Interviewer: The target is the Type I restriction enzyme HsdR N-terminal domain-containing protein from a Sphingobacteriales bacterium.

Target sequence: MLELSLPKFEYSLREKNGKLNIYDVVRKKYVALTPEEWVRQHFVHYLKNSKAVPINLINIEGGTRLNHLKKRTDIMVYSNELKPLLLVECKSPYEDLLQHAVFQIERYNQVIQAPFLALTNGLIHYYWKKEKDSTYHPLEDLPSYKEMSIGYP

Starting minibinder: MTIKELIKELLKIAKESDEIYEKFVKKNGGEMSPEGLREWYRLDRKFQKIMVRLFKAEEKEAKEQ

The two are predicted to dock like this:
Amino acid sequence: MLELSLPKFEYSLREKNGKLNIYDVVRKKYVALTPEEWVRQHFVHYLKNSKAVPINLINIEGGTRLNHLKKRTDIMVYSNELKPLLLVECKSPYEDLLQHAVFQIERYNQVIQAPFLALTNGLIHYYWKKEKDSTYHPLEDLPSYKEMSIGYP
Amino acid sequence: MTIKELIKELLKIAKESDEIYEKFVKKNGGEMSPEGLREWYRLDRKFQKIMVRLFKAEEKEAKEQ
Repeated sequence: MLELSLPKFEYSLREKNGKLNIYDVVRKKYVALTPEEWVRQHFVHYLKNSKAVPINLINIEGGTRLNHLKKRTDIMVYSNELKPLLLVECKSPYEDLLQHAVFQIERYNQVIQAPFLALTNGLIHYYWKKEKDSTYHPLEDLPSYKEMSIGYP
Repeated sequence: MTIKELIKELLKIAKESDEIYEKFVKKNGGEMSPEGLREWYRLDRKFQKIMVRLFKAEEKEAKEQ
């Protein structure tokens, strides 16, 4: 596997029922380690350690997305007012981040209305800020949690 | 190597990496020595290679189901 373009972190691994598992500090349990989960765990620690996001304001939905997509888990960051602040979609590093994935996260965000979006396969990252006119402005990197929280243009 | 053997090897490497971190980082006041860094990177490369093999083996098994 290519080394991800996200900071390394200290992980805890466990074997369970013939599958490798990794400790998830957000869900507070061991979860099955897949290529996508490897990306998600890297991104959680990036948010926590590099962007100063409080861990208690990060949620990872273990839910199902039913339409024509496979089940997936999203990272959601909330403001201190418990409103959506950042939506992150994590893909396997073996997956392409082409236009289909971009359209899907934008469509999903029409419901969620998070002001910041991220799409990553751990090697390539796309970030956006939702503007007042509901267009999306590309960003080179996410702002810190504090900066995202005060809604700087 | 089997999936079970690959998992065992990954767990072993993770433990060795933790031991190197403890030995070189905590002993040196939170800074890793050049020797510790070289060993940590060596283990990281080995970990990455074995993890790729594990993911490929798991994918192949899932397709055969």

Designer: All structures and binding effects here are computed predictions, not measurements.

Interviewer: What do V52→P and F55→W do in the binder's second helix?

Designer: They give a large predicted gain and become the incumbent. W55 keeps phenylalanine's contacts with target L33, T34 and P35, and its larger ring also reaches W38 and Y94. P52 touches target L2 as well as M1. Broader nonpolar packing probably helps, but the binder also shifts, and neither replacement can take sole credit.

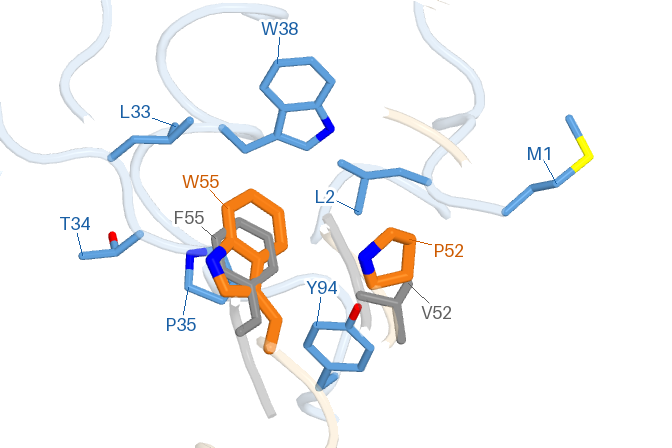
F55→W and V52→P near target M1, L2, P35, W38 and Y94, with old side chains gray, new ones orange and target residues blue. Throughout, dashed lines are the polar contacts of just the one model drawn; a bond that most other predictions lack is treated as absent in the text.

Interviewer: And L11→I with D18→E, in the first helix?

Designer: That variant is predicted to bind far more weakly. I11 trades target G18 for L13, R14 and L20 while keeping E15. Binder D18 forms a salt bridge with target R14, which the longer glutamate loses. Keeping the charge may not be enough when the reach changes.

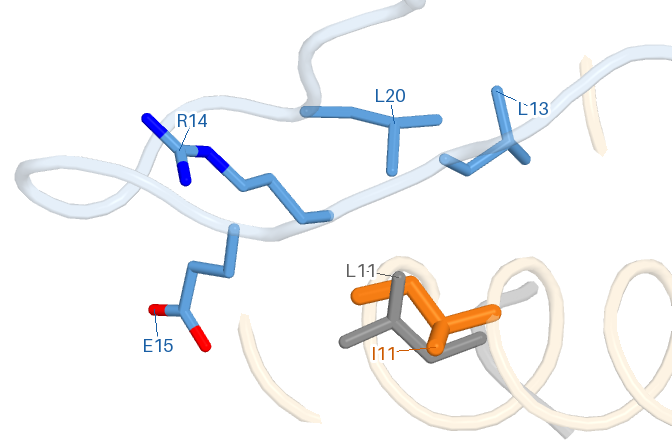
L11→I beside target L13, R14, E15 and L20.

Interviewer: What about Y21→W and Q48→D?

Designer: The prediction is about level, so the incumbent stays. W21 only grazes target E10. Where Q48 makes glancing contacts, D48 forms a backbone hydrogen bond with target L2 and a salt bridge with K8, but sits near the negative E3. These effects may cancel.

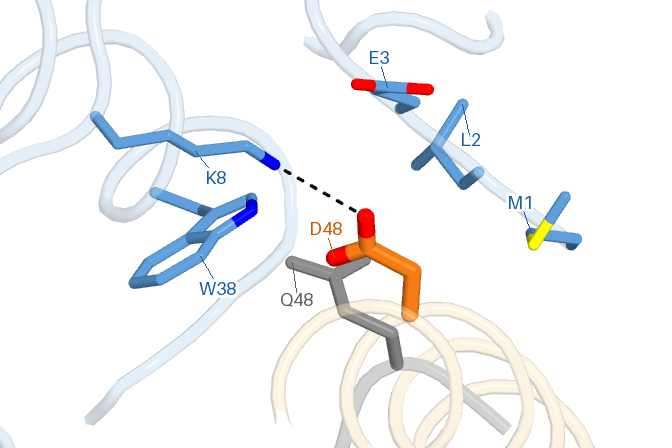
Q48→D among target M1, L2, E3, K8 and W38.

Interviewer: Suppose Q48→D comes with A14→D instead?

Designer: There is a large predicted loss. Binder A14 rests against target L13 and R14, whereas D14 touches only L13. D48 again lies near both K8 and E3, now without the backbone bond. The binder moves, and its S17 loses a hydrogen bond to the target's L13 backbone.

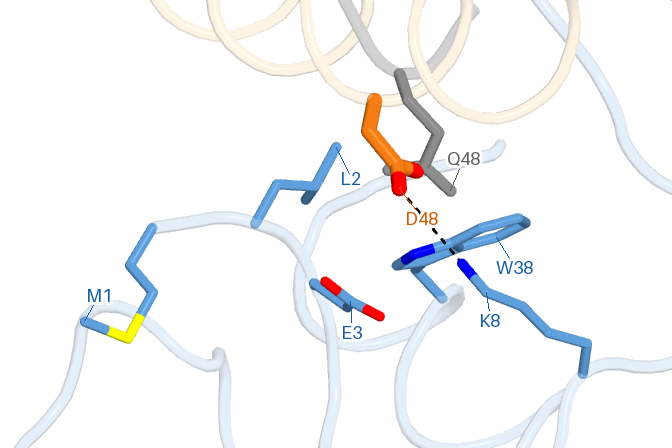
Q48→D with target L2, E3 and K8.

Interviewer: How do A14→N and K56→L fare?

Designer: They come out behind in the prediction. N14 hydrogen-bonds to the backbone of target Y11 and L13, but the S17 bond disappears, so this may be merely an exchange. L56 gives up lysine's faint contact with target Y94.

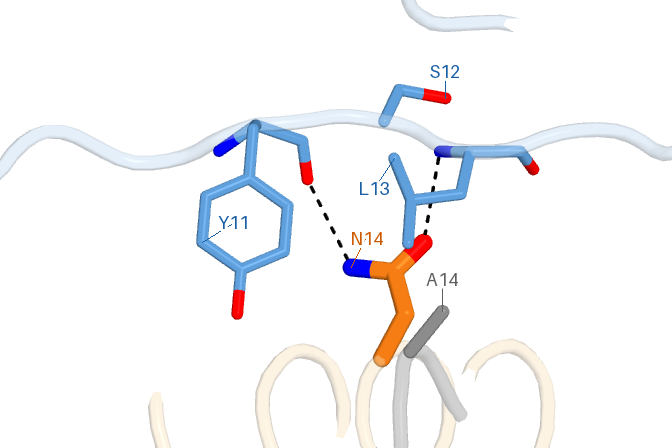
A14→N against target Y11, S12 and L13.

Interviewer: And L37→K with P52→M, both in the second helix?

Designer: This pair is expected to hurt. L37 lies against target E10, and lysine finds no stable partner despite its complementary charge. M52 touches target M1 and L2 just as proline does. The lost leucine contact or the accompanying shift could be responsible.

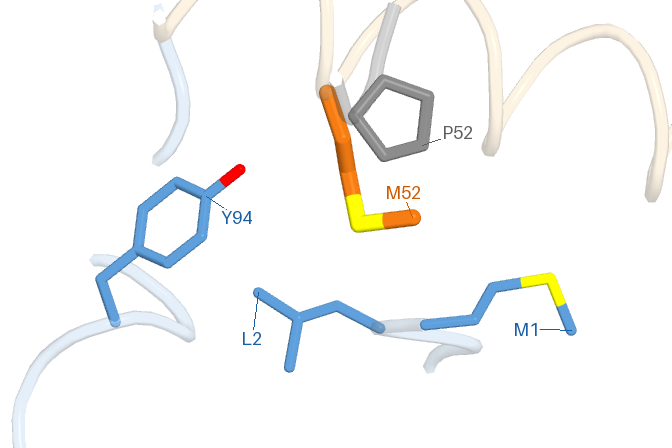
P52→M near target M1, L2 and Y94.

Interviewer: What happens with F47→W and W55→L?

Designer: The predicted loss is large, and no reliable binding arrangement emerges. In the incumbent, F47 nestles among target Y11, L13, L20, L33 and W38. Tryptophan might crowd that hydrophobic patch, while leucine probably cannot span the surface W55 covers.

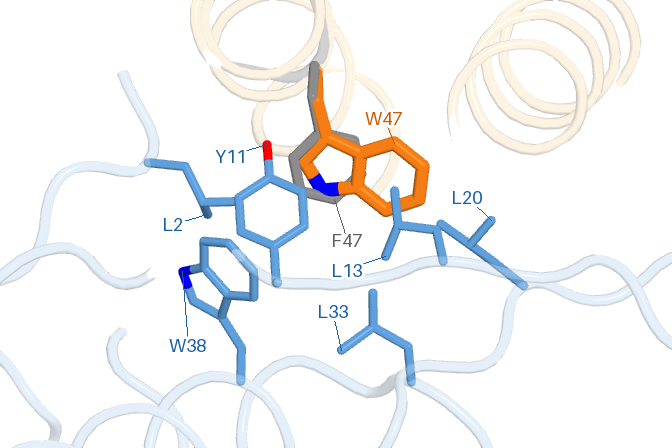
F47→W amid target Y11, L13, L20, L33 and W38.

Interviewer: How about A14→H and E59→S?

Designer: They are predicted to be harmful. H14 hydrogen-bonds to the target's Y11 backbone, but the binder shifts, losing its S17 hydrogen bond and D18 salt bridge. In the second helix, shortening E59 to serine removes a contact with target Y94.

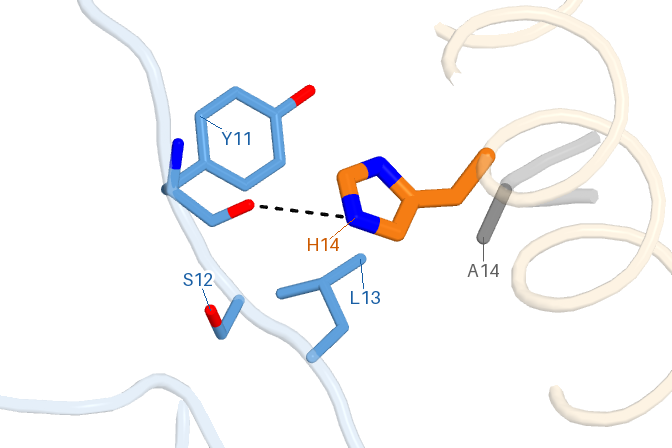
A14→H beside target Y11, S12 and L13.

Interviewer: And the neighboring replacements L10→Y and L11→N?

Designer: Binding is predicted to be much weaker, with no dependable placement on the target. L10 brushes target L20, and L11 lies against E15 and G18. Replacing both leucines with more polar residues may spoil this face of the first helix.

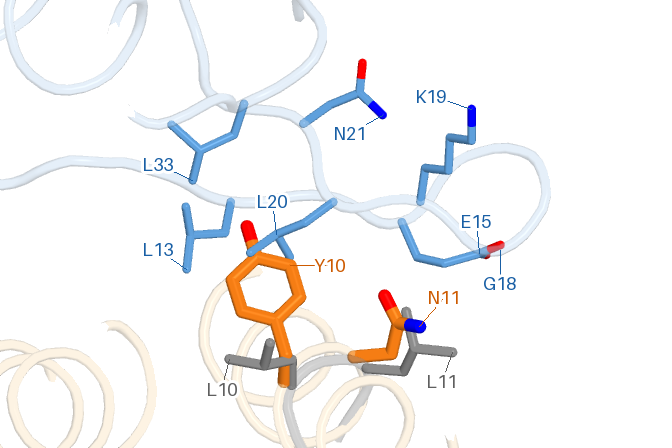
L10→Y and L11→N near target E15, G18, K19 and L20.

Interviewer: What does A14→D do alongside E59→A?

Designer: The variant falls far behind in the prediction. D14 again contacts only target L13, the S17 bond is lost, and A59 no longer reaches target Y94. An aspartate near the interface without a hydrogen-bond partner may be costly, since it must shed water.

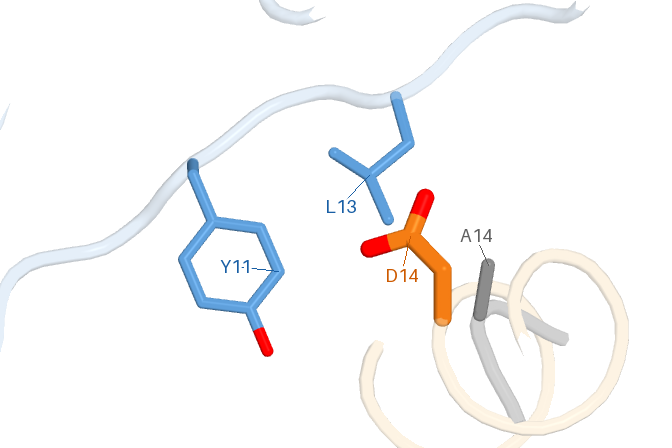
A14→D with target Y11 and L13.

Interviewer: What about L11→Y with P52→V?

Designer: They are expected to hurt badly, and the binder's position becomes uncertain. Valine restores the starting residue near target M1, while tyrosine adds bulk where leucine meets target E15 and G18. Every change to L11 so far accompanies a large loss, though always with a second replacement.

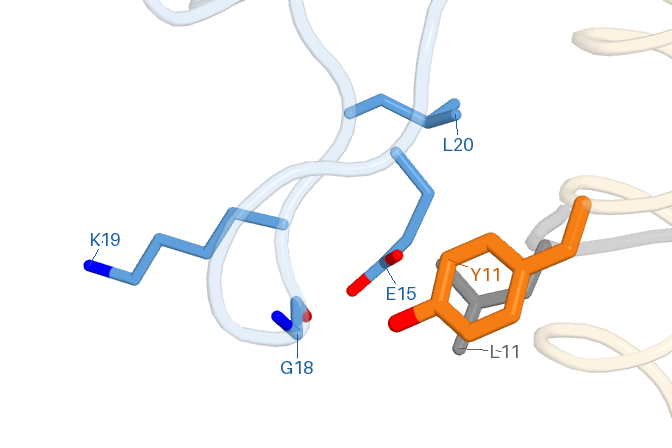
L11→Y near target E15, G18, K19 and L20.

Interviewer: And A14→D with D44→Y?

Designer: This variant is predicted to bind more tightly and becomes the incumbent. In the second helix, D44 has a salt bridge with target K8 and a hydrogen bond to Y11. Y44 instead lies against K8, Y11, W38 and H42, hydrogen-bonding to H42 and the F9 backbone. D14 now bonds to the target's L13 backbone. Since A14→D appears in two losing variants, tyrosine is the likelier source of the gain, though it is not isolated.

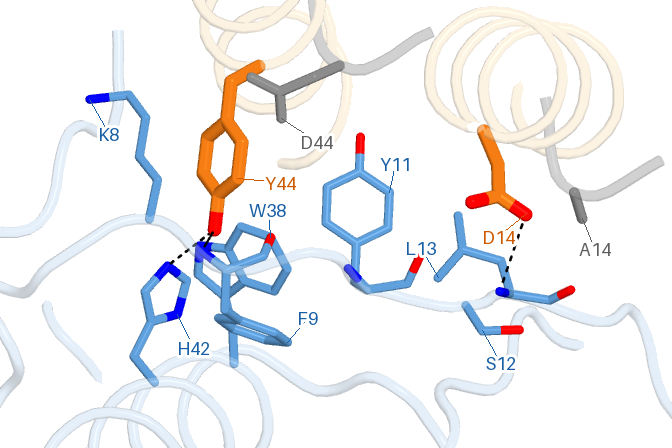
D44→Y and A14→D with target K8, F9, Y11, L13, W38 and H42.

Interviewer: From there, what do Y44→L and W55→N do?

Designer: They bring a large predicted loss and no credible complex. Leucine lacks the hydroxyl for Y44's hydrogen bonds. Asparagine lacks the broad ring that W55 sets against target P35, W38 and Y94. Two likely anchors disappear together.

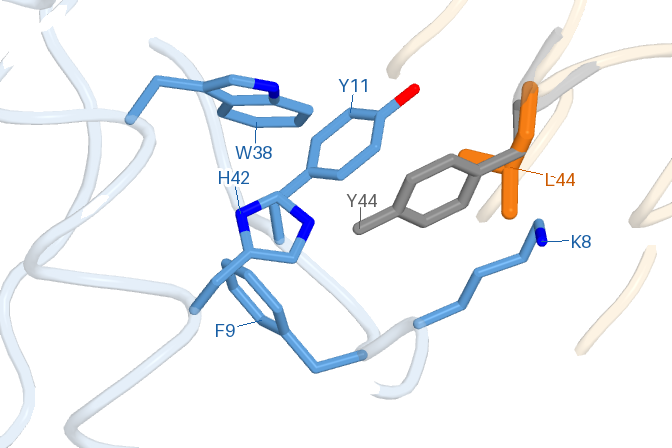
Y44→L among target K8, F9, Y11, W38 and H42.

Interviewer: And D14→N with Q48→R?

Designer: These are predicted to be very harmful, again leaving the binder without a trustworthy position. Q48 sits against target L2 and W38, where a long, positive arginine may fit poorly. Asparagine could in principle keep D14's backbone bond, so the cause remains unclear.

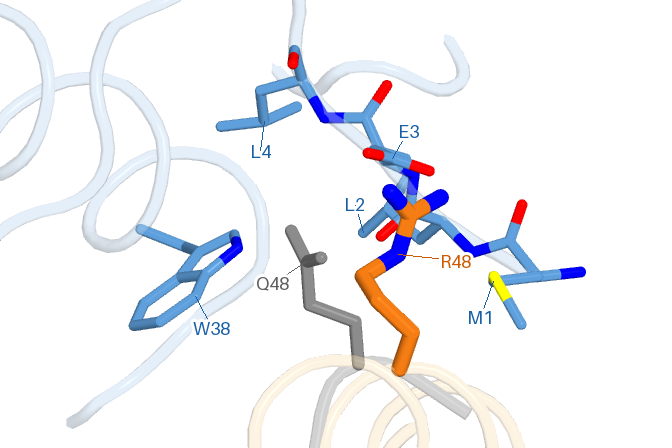
Q48→R near target M1, L2, E3, L4 and W38.

Interviewer: How do Y21→W and Q48→D fare on this incumbent?

Designer: Here they come out ahead in the prediction and are carried forward. W21 contacts target E10, as tyrosine does. D48 loses target W38 but makes a backbone hydrogen bond with L2, and binder P52 gains contact with L2. D48 forms no K8 salt bridge, but also avoids the close approach to E3 seen earlier. That may explain why a previously neutral pair now helps.

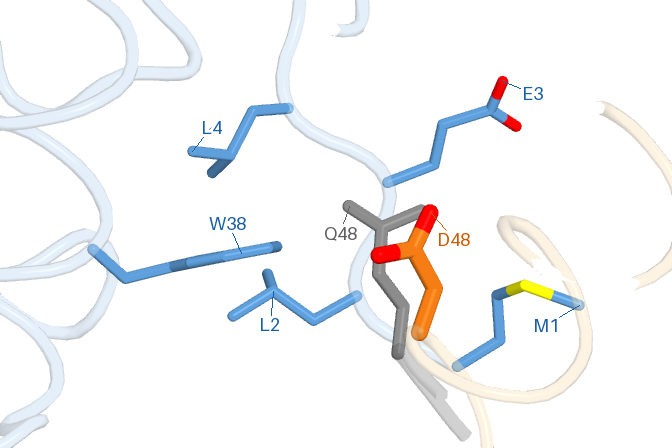
Q48→D beside target M1, L2, E3, L4 and W38.

Interviewer: What about F47→L and E58→Q?

Designer: They are predicted to be harmless but no better, so the incumbent stands. L47 keeps target Y11 and W38 while losing L13, and Q58 drops a marginal contact with target K19. A smaller hydrophobic residue seems sufficient at position 47.

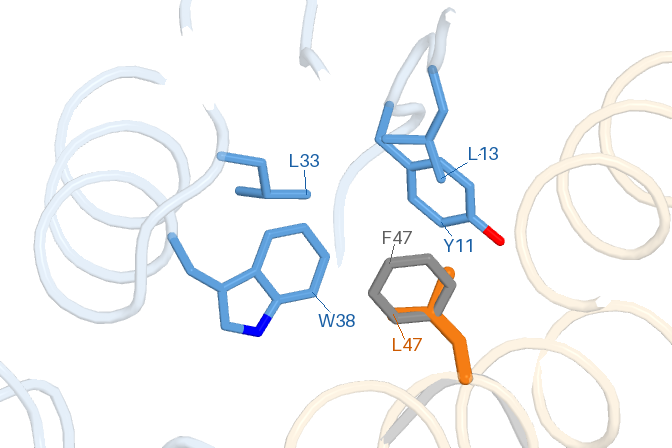
F47→L with target Y11, L13, L33 and W38.

Interviewer: And I13→F with Y44→S?

Designer: The variant is predicted to bind far more weakly. F13 loses isoleucine's slight contact with target Y11. S44 hydrogen-bonds to target K8 but abandons Y11, W38, H42 and the F9 backbone. D48 gains a K8 salt bridge, which does not compensate. A hydroxyl without the ring's reach appears inadequate.

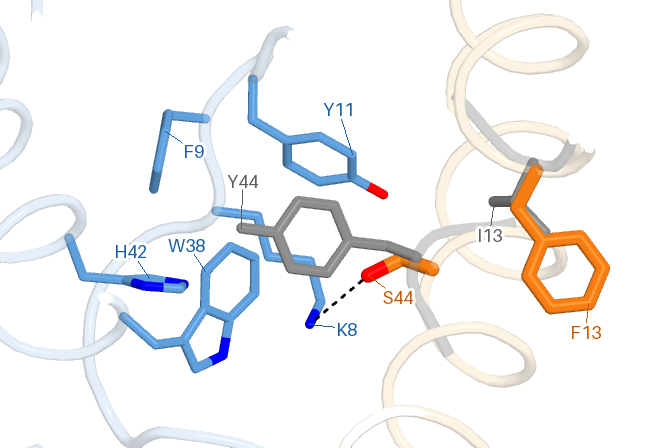
Y44→S and I13→F near target K8, F9, Y11, W38 and H42.

Interviewer: Which design is best overall?

Designer: The one carrying A14→D, Y21→W, D44→Y, Q48→D, V52→P and F55→W. It shows a large predicted gain over the start, with a confidently modelled interface.

Final sequence: MTIKELIKELLKIDKESDEIWEKFVKKNGGEMSPEGLREWYRLYRKFDKIMPRLWKAEEKEAKEQ

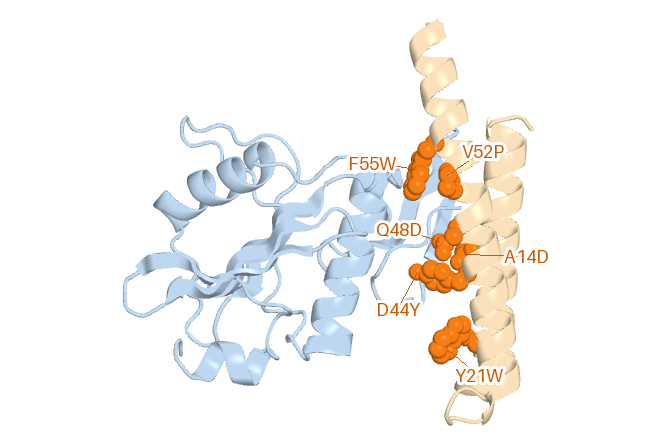
The final complex, with the target pale blue, the binder pale orange and side chains that differ from the start as orange spheres.

Interviewer: What does this target want from a binder?

Designer: The predictions favor two aromatic anchors on the second helix: tryptophan at 55 against target P35, W38 and Y94, and tyrosine at 44, bonding to target H42 and the F9 backbone. Between them, position 47 accepts phenylalanine or leucine, while D48 and P52 hold target L2. On the first helix, I7, L10 and L11 cover target L20, and D14 bonds to the L13 backbone, although that aspartate is favored only alongside Y44.

They disfavor shrinking either anchor, replacing L11 or lengthening D18, and cast doubt on tryptophan at 47 and arginine at 48. All these lessons come from paired replacements, so individual assignments are tentative. A new hydrogen bond or salt bridge alone does not ensure a predicted gain, particularly when packing is lost to make it.